Notebook on a 63-residue minibinder against a PKD domain-containing protein

A tryptophan in a loop is the most distinctive residue of this site. It belongs to a PKD domain-containing protein from Tessaracoccus, and the sequence below may be only one domain of it. Every structure and every outcome in these notes was computed, and none was measured.

Target sequence: MVSTRWLPAPPEAVQVDPREVALRLLARLDLEAVELGMFPRGDNDVRLSFVGWQNWMWAESPSEKQWGPVTSSDSASGVTVTLRAEVERVEWDMGDGTTVTCGRGTPWSAVRTQGGKNVKSPDCGHMYEEMGTYEVTATSHWAVSWSGAGRSGTLPFTLSRSVDYLVGEYQAVNTNR

Starting binder sequence: NKDDIDMELIIRVSEDEQIRFIYKDGNLRIFRYENGKITEIPKEKVSPTSFEIFEEVKEALAQ

That tryptophan is W53 of the target. With the target's F50 and P40 it forms a greasy, partly aromatic patch, and T49 and I53, on the binder's helix, rested there in the starting model. Beside the patch lay charged residues of the target: D45, K117 and E169. The binder's first strand ran along the target's strand from E169 to N174, joined to it by backbone hydrogen bonds. Each candidate below was compared with the best design so far, which at first was the starting design.

The first candidate carried I5->M/L61->R. I5, in the loop before the first strand, lay near the target's N176 with little contact, and L61, near the end of the helix, only brushed A172, V173 and N174. The candidate was far less likely to bind, by the model, and was dropped. M5 sat much as I5 had, while R61 now lay against N174. A charged side chain beside A172 and V173 may be a poor match, but the two mutations were not separated.

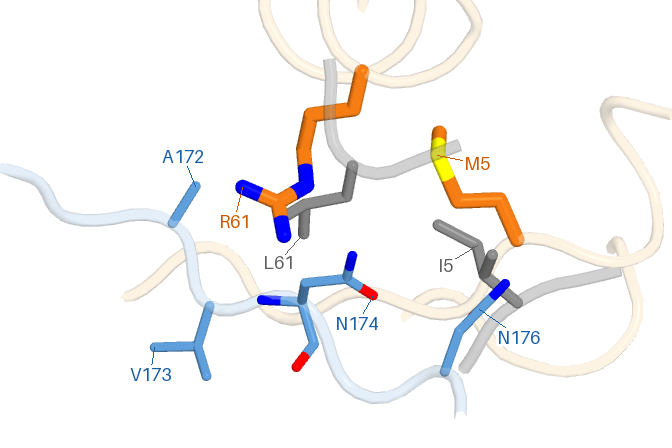
I5->M and L61->R in the binder, with the old side chains in gray, the new ones in orange and the target's A172, V173, N174 and N176 in blue. In every panel, a dashed line is a polar contact in that particular model; only those that persist from model to model count as bonds in the text.

Next came T49->L. T49, at the start of the helix, touched the target's P40, F50 and W53. Predicted binding was much weaker, and the starting design remained the best. L49 kept all three contacts and added F39, while the binder's V46 lost its contact with the target's V46. The contacts do not explain so large a drop; more greasy contact was not enough here.

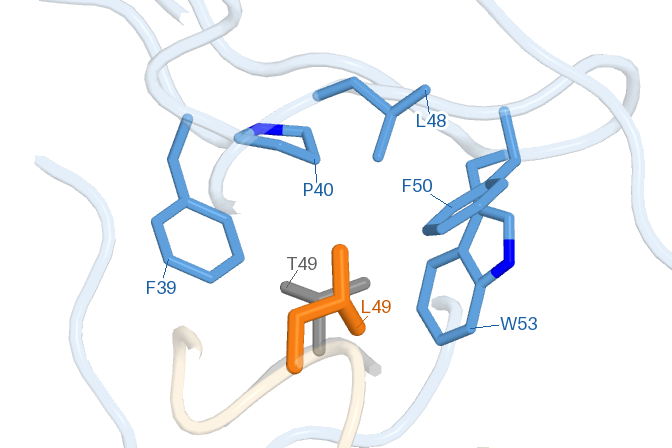
T49->L in the binder, beside the target's F39, P40, L48, F50 and W53.

The following candidate combined M7->F/V13->I, both on the first strand. M7 made a backbone hydrogen bond to the target's T175, and V13 lay against D45, L48 and L166. The pair was predicted to diminish binding greatly, so it was not kept. F7 still had its backbone bond and I13 its three neighbors, but the binder's I11 lost L48, and its I41 and V46 both lost the target's V46. The larger side chains may have shifted the fit; which one mattered more cannot be told from this pair.

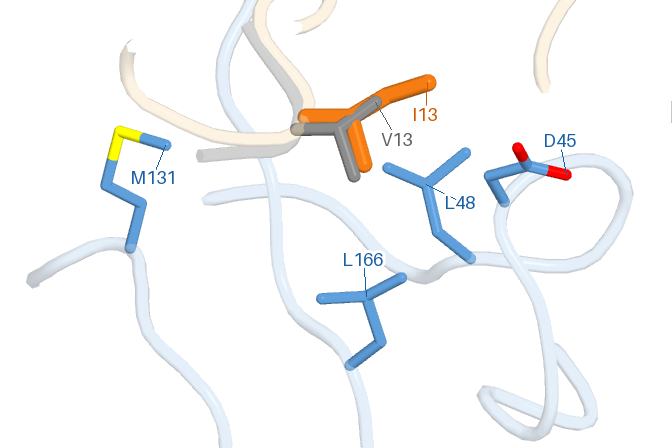
V13->I in the binder, from the candidate that also carried M7->F, near the target's D45, L48, M131 and L166.

D6->N changed a loop residue just before the first strand. D6 paired backbone to backbone with T175, made a further backbone hydrogen bond to N176 and lay against both. Predicted binding was about the same, and the best design so far was left unchanged. N6 kept every one of those contacts. The negative charge therefore seems to matter little here, as both side chains are polar and similar in size.

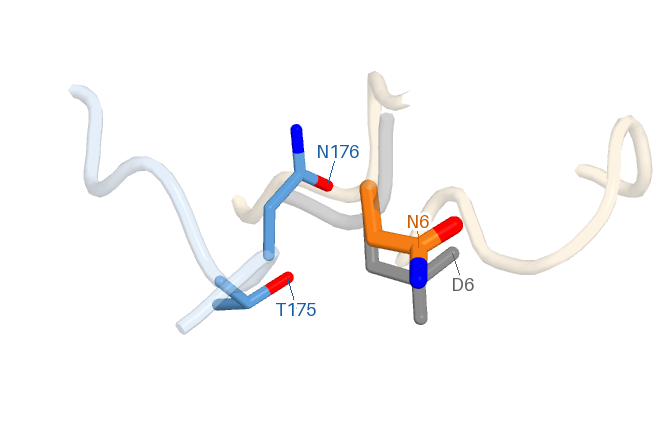
D6->N in the binder, with the target's T175 and N176.

S47->T came next, in the loop leading into the helix. S47 shared a backbone-to-backbone hydrogen bond with the target's V46 and touched R47. By the model, the candidate was less likely to bind, and it was set aside. T47 kept the hydrogen bond and R47 and also touched the target's V46, while the binder's own V46 lost that same residue. The slightly bulkier side chain may have displaced a neighbor.

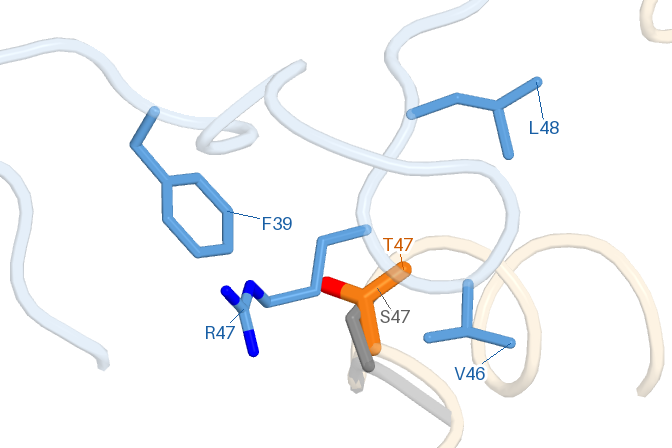
S47->T in the binder, with the target's F39, V46, R47 and L48.

The next candidate joined R12->M/V46->T. R12, on the first strand, formed a salt bridge and a backbone pairing with E169 and also touched M131. V46, in the loop before the helix, rested on the target's V46. Predicted binding was weaker, and neither mutation was carried forward. M12 kept the backbone pairing and reached Y170 and Q171, but it had no charge to offer E169. T46 made only slight contact with the target's V46. Loss of the salt bridge is a likely cost, though the share of each mutation is unknown.

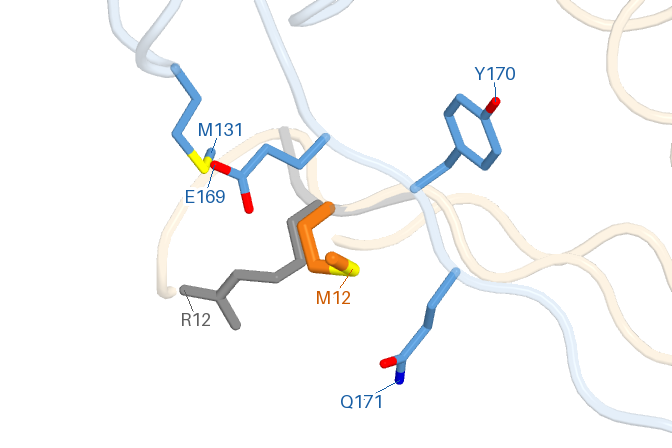
R12->M in the binder, from the candidate that also carried V46->T, with the target's M131, E169, Y170 and Q171.

M7->S returned to the first strand, where M7 was listed only with its backbone hydrogen bond to T175. The mutation was predicted to diminish binding, and M7 stayed. S7 kept that bond, and the binder's L61 even gained V173 and N174. The contacts do not explain the loss.

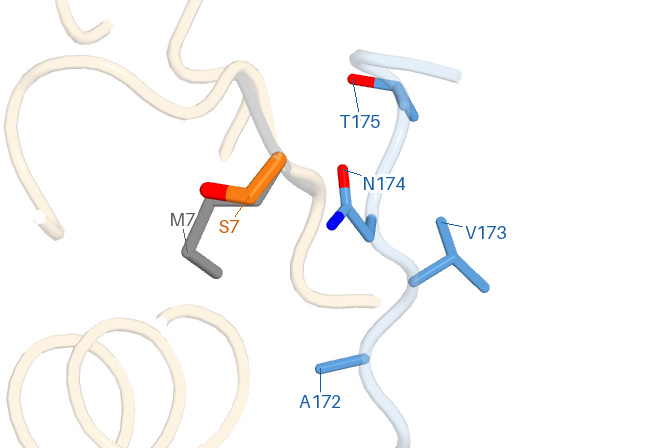
M7->S in the binder, near the target's A172, V173, N174 and T175.

V13->I was then tried alone. As before, V13 touched the target's D45, L48 and L166. The candidate was far less likely to bind, by the model, and V13 was retained. This time the model could not place the binder with confidence, so no new contacts can be read. Isoleucine is just as greasy as valine but larger, so a lack of room is a plausible reason.

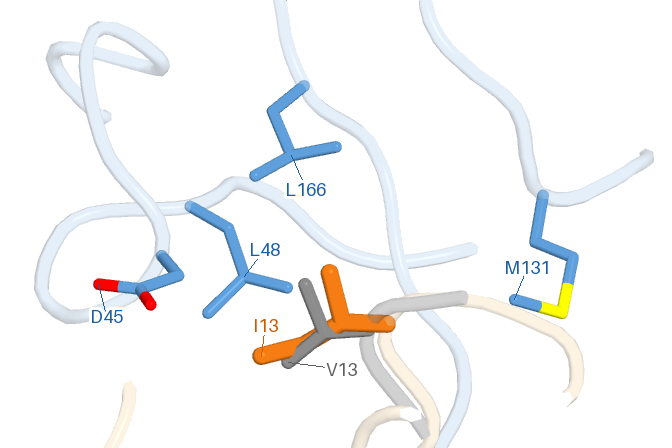
V13->I in the binder as a single mutation, with the target's D45, L48, M131 and L166.

K45->S/I53->M paired a loop residue with one on the helix. K45 hardly met the target's V46, whereas I53 lay across F50, W53 and Y170. Predicted binding came out weaker, and the best design so far did not change. S45 was as loosely placed as K45. M53 kept F50 and Y170 but lost W53, and T49 lost F50. Thinner contact with the aromatic patch may account for the result, although the pair was not split.

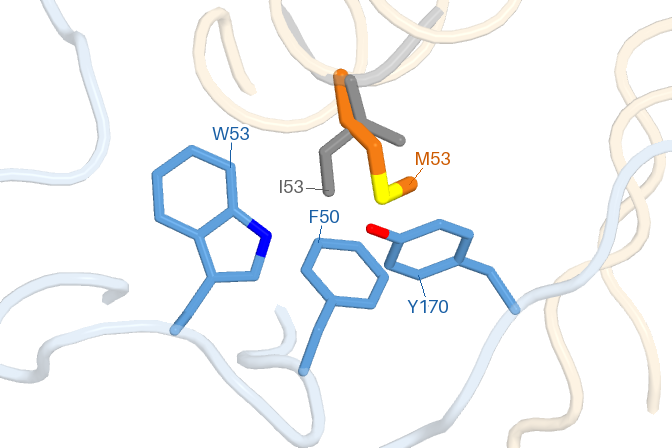
I53->M in the binder, from the candidate that also carried K45->S, with the target's F50, W53 and Y170.

D6->V put a greasy side chain at the loop position that had made backbone hydrogen bonds to T175 and N176. Predicted binding was much weaker, and D6 was kept. The model gave no trustworthy placement, so the fate of those bonds is unknown. Valine cannot offer the polar side chain that aspartate and asparagine share, which may be why it suits this polar end of the target strand badly.

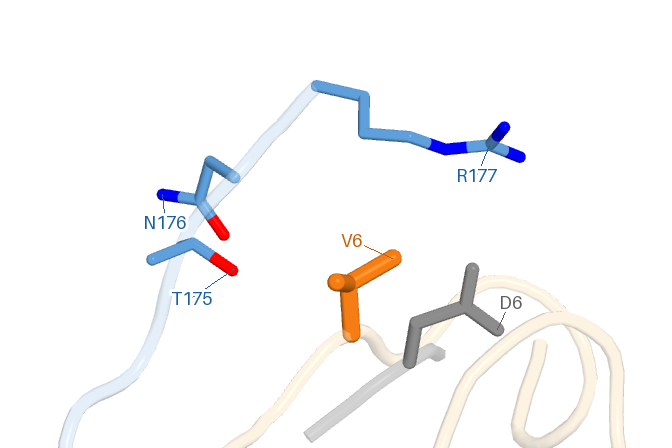
D6->V in the binder, near the target's T175, N176 and R177.

I11->R replaced a strand residue that touched the target's L48 and F50. The mutation was predicted to diminish binding severely, and it was not adopted. No reliable pose came back. A likely reason is that a positive charge finds little to pair with beside a leucine and a phenylalanine.

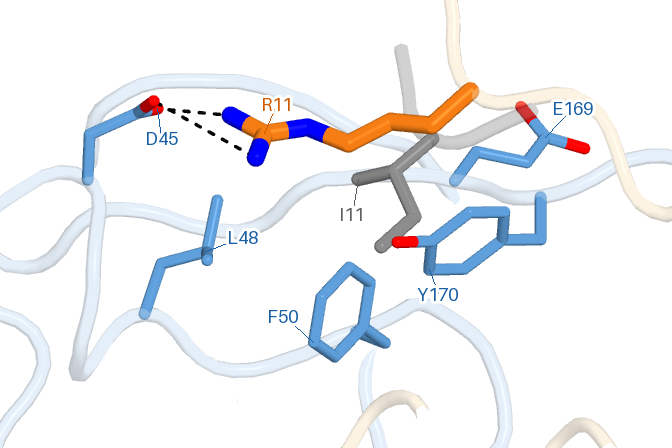
I11->R in the binder, with the target's D45, L48, F50, E169 and Y170.

Another pair was L9->M/L61->F. L9, on the first strand, touched the target's Y170, and L61, late in the helix, only grazed A172, V173 and N174. Predicted binding was nearly unchanged, and the pair was not carried forward. M9 moved its contact from Y170 to A172, while F61 settled against A172, V173 and N174. All four side chains are greasy, which may be why so little changed, but opposing effects could also have canceled.

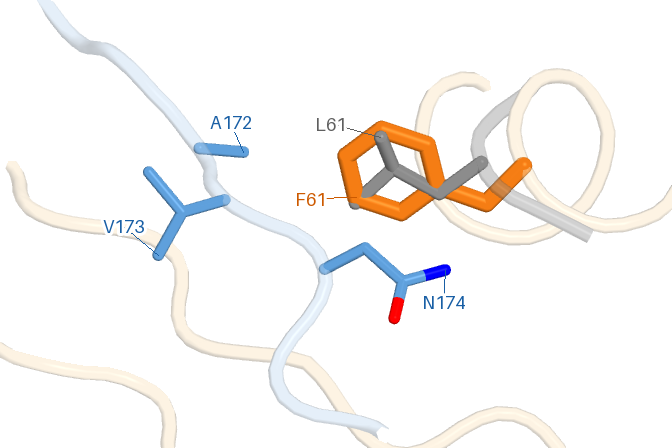
L61->F in the binder, from the candidate that also carried L9->M, with the target's A172, V173 and N174.

R32->N altered the third strand, where R32 formed a salt bridge with the target's D45. By the model, this candidate was less likely to bind, and R32 was kept. N32 scarcely reached D45, and the binder's V46 lost its contact with the target's V46. Asparagine carries no charge, so the missing salt bridge is the probable cause.

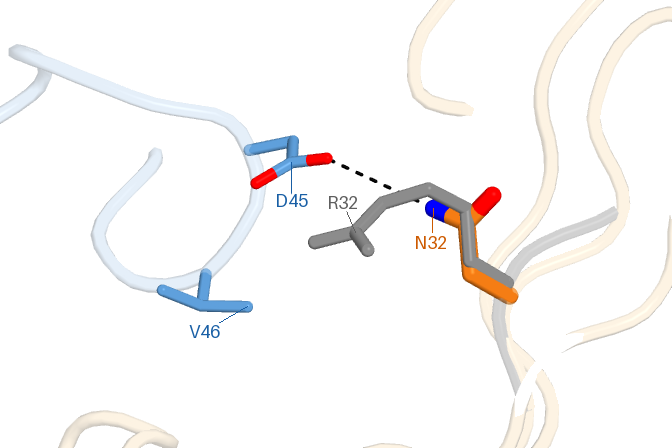
R32->N in the binder, with the target's D45 and V46.

S50->A/E52->K changed two positions on the helix. S50 had slight contact with L48 and F50, and E52 formed a salt bridge with K117. Predicted binding was weaker, so both original residues stayed. A50 now touched F50, and K52 touched W53 and G116 and made a side-chain hydrogen bond to the backbone of G115. Even so, the salt bridge was gone, and I11, V13 and I41 each lost a contact. Placing one positive charge near another may have hurt, though S50->A could have contributed.

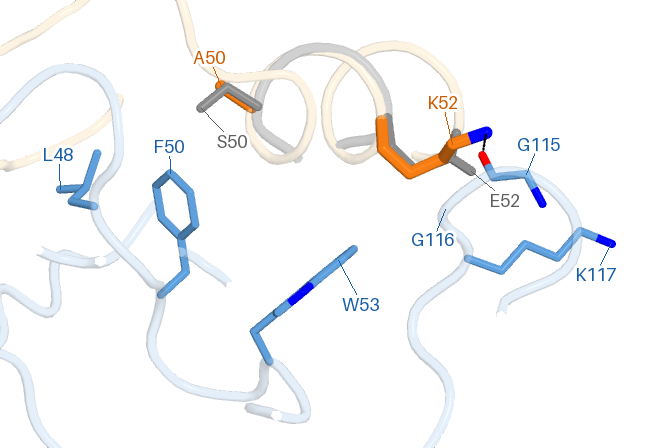
S50->A and E52->K in the binder, with the target's L48, F50, W53, G115, G116 and K117.

V46->M addressed the loop residue resting on the target's V46. Predicted binding was stronger, and this candidate became the best design so far, so M46 was carried into everything that followed. M46 still touched the target's V46, and E52 gained W53 while keeping K117. The longer greasy side chain may cover its neighbor better.

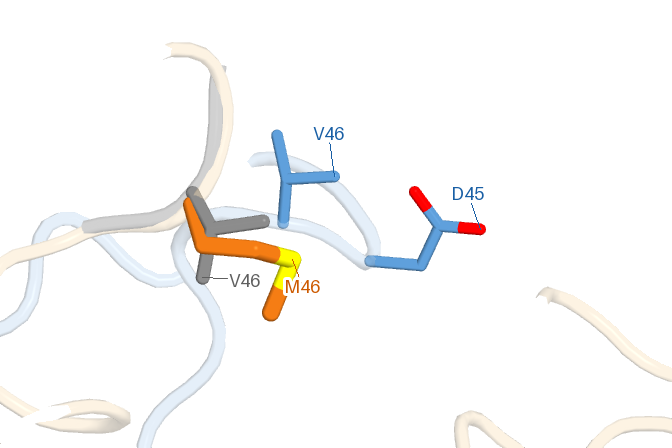
V46->M in the binder, with the target's D45 and V46.

On that new background came M7->R/S14->N. M7 had its backbone hydrogen bond to T175, and S14, at the end of the first strand, only skimmed M131. The pair was far less likely to bind, by the model, and was rejected. Neither residue could be placed with confidence. A positive charge at position 7 may be unwelcome, but S14->N was never tried alone.

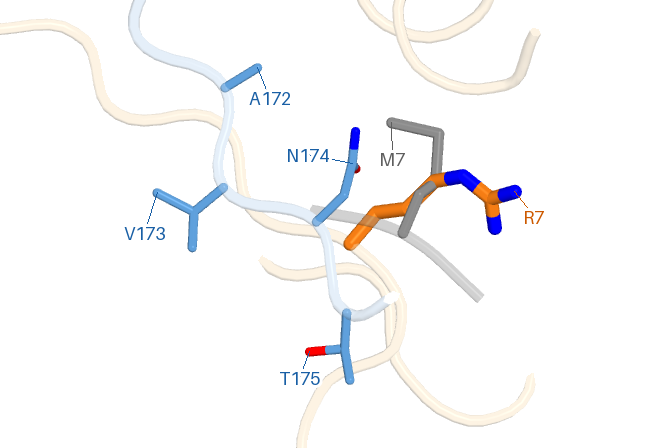
M7->R in the binder, from the candidate that also carried S14->N, near the target's A172, V173, N174 and T175.

L9->K exchanged the strand residue lying against Y170 for a charged one. Predicted binding dropped sharply, and L9 stayed. The model found no dependable pose. Lysine's charge is probably a poor partner for the greasy contact that leucine made with the tyrosine ring.

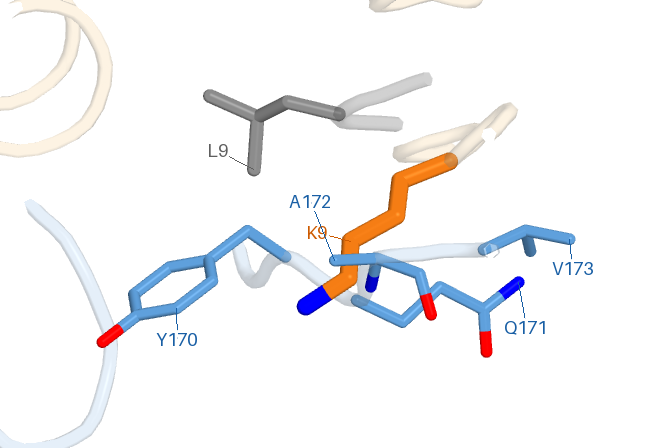
L9->K in the binder, laid onto the earlier design's pose, with the target's Y170, Q171, A172 and V173.

I10->A trimmed the neighboring residue, which paired backbone to backbone with Q171 and also lay against it. The mutation was predicted to diminish binding by a large margin, and I10 was retained. Again there was no pose to rely on. Alanine is much smaller, so lost side-chain contact is a reasonable suspect.

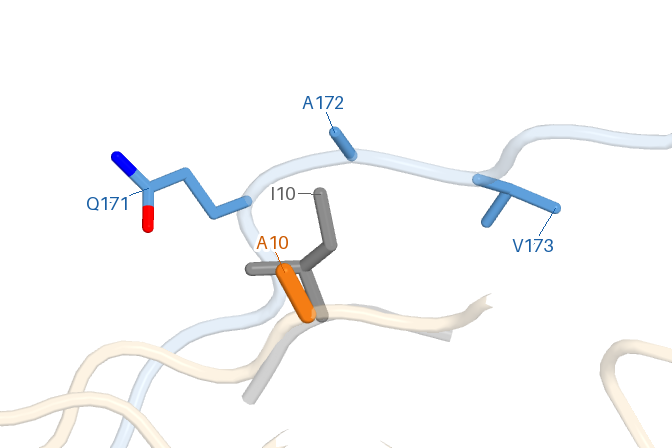
I10->A in the binder, with the target's Q171, A172 and V173.

P48->R/V57->S changed two helix positions. P48, at the helix start, had only marginal contact with F39, and V57, farther along, touched A172. Predicted binding was stronger, and both mutations were carried forward. R48 lay against W108 and made a side-chain hydrogen bond to the backbone of G115. S57 had little hold on Y170 or A172, while L61 gained V173. The new contacts of R48 are the likelier source of the gain, but the pair was not separated.

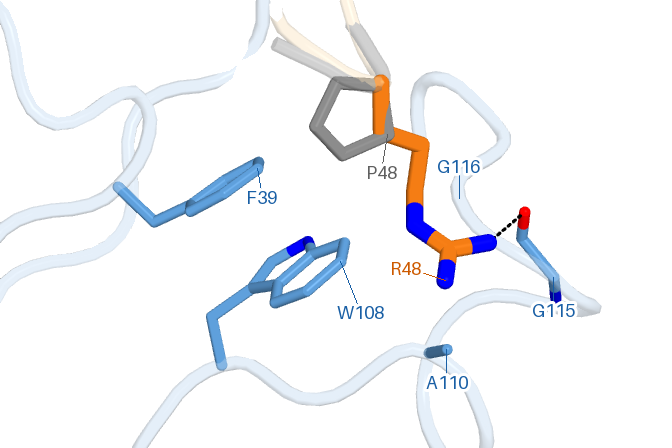
P48->R in the binder, from the candidate that also carried V57->S, with the target's F39, W108, A110, G115 and G116.

That candidate is the overall best. It differs from the starting design by V46->M, P48->R and V57->S, its predicted binding is far stronger than the start's, and the model places its interface with confidence.

Final binder sequence: NKDDIDMELIIRVSEDEQIRFIYKDGNLRIFRYENGKITEIPKEKMSRTSFEIFEESKEALAQ

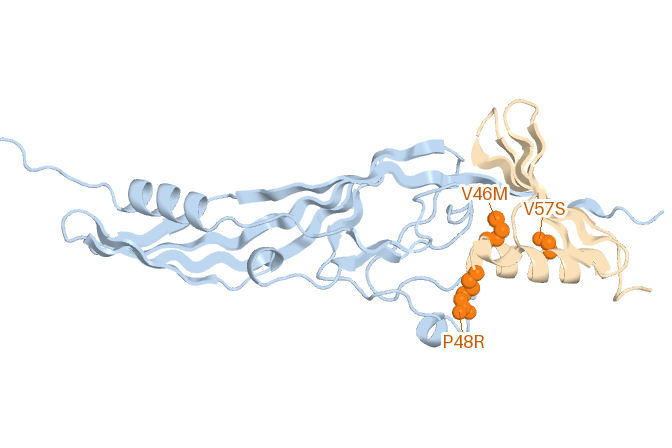
The whole final complex, with the target in pale blue, the binder in pale orange and the side chains that differ from the starting design as orange spheres.

Taken together, the predictions favor a binder whose first strand runs along the target's E169 to T175. Positions 9, 10 and 11 should stay greasy: charge at 9 or 11, or a much smaller residue at 10, was predicted to cost a great deal. Position 13 favors valine over the larger isoleucine. Position 7 favors methionine, for reasons the contacts do not show. Position 6 accepts aspartate or asparagine but not valine.

Charge should answer charge. R32 opposite the target's D45 is well supported; R12 opposite E169 and E52 opposite K117 look valuable too, though each was changed only alongside another residue. E17 lies near D45 with the same charge, an apparent mismatch that was never varied.

Around F50 and W53, threonine is favored over leucine at 49, and I53 seems worth keeping, with less certainty. Position 47 favors serine over threonine, and position 46 favors a long, greasy methionine. An arginine at 48, reaching W108 and G115, is promising but was predicted only together with V57->S. Near A172 and V173, position 61 seems to suit a greasy residue better than arginine, again from paired changes. The broader caution is that an added contact did not always bring stronger predicted binding.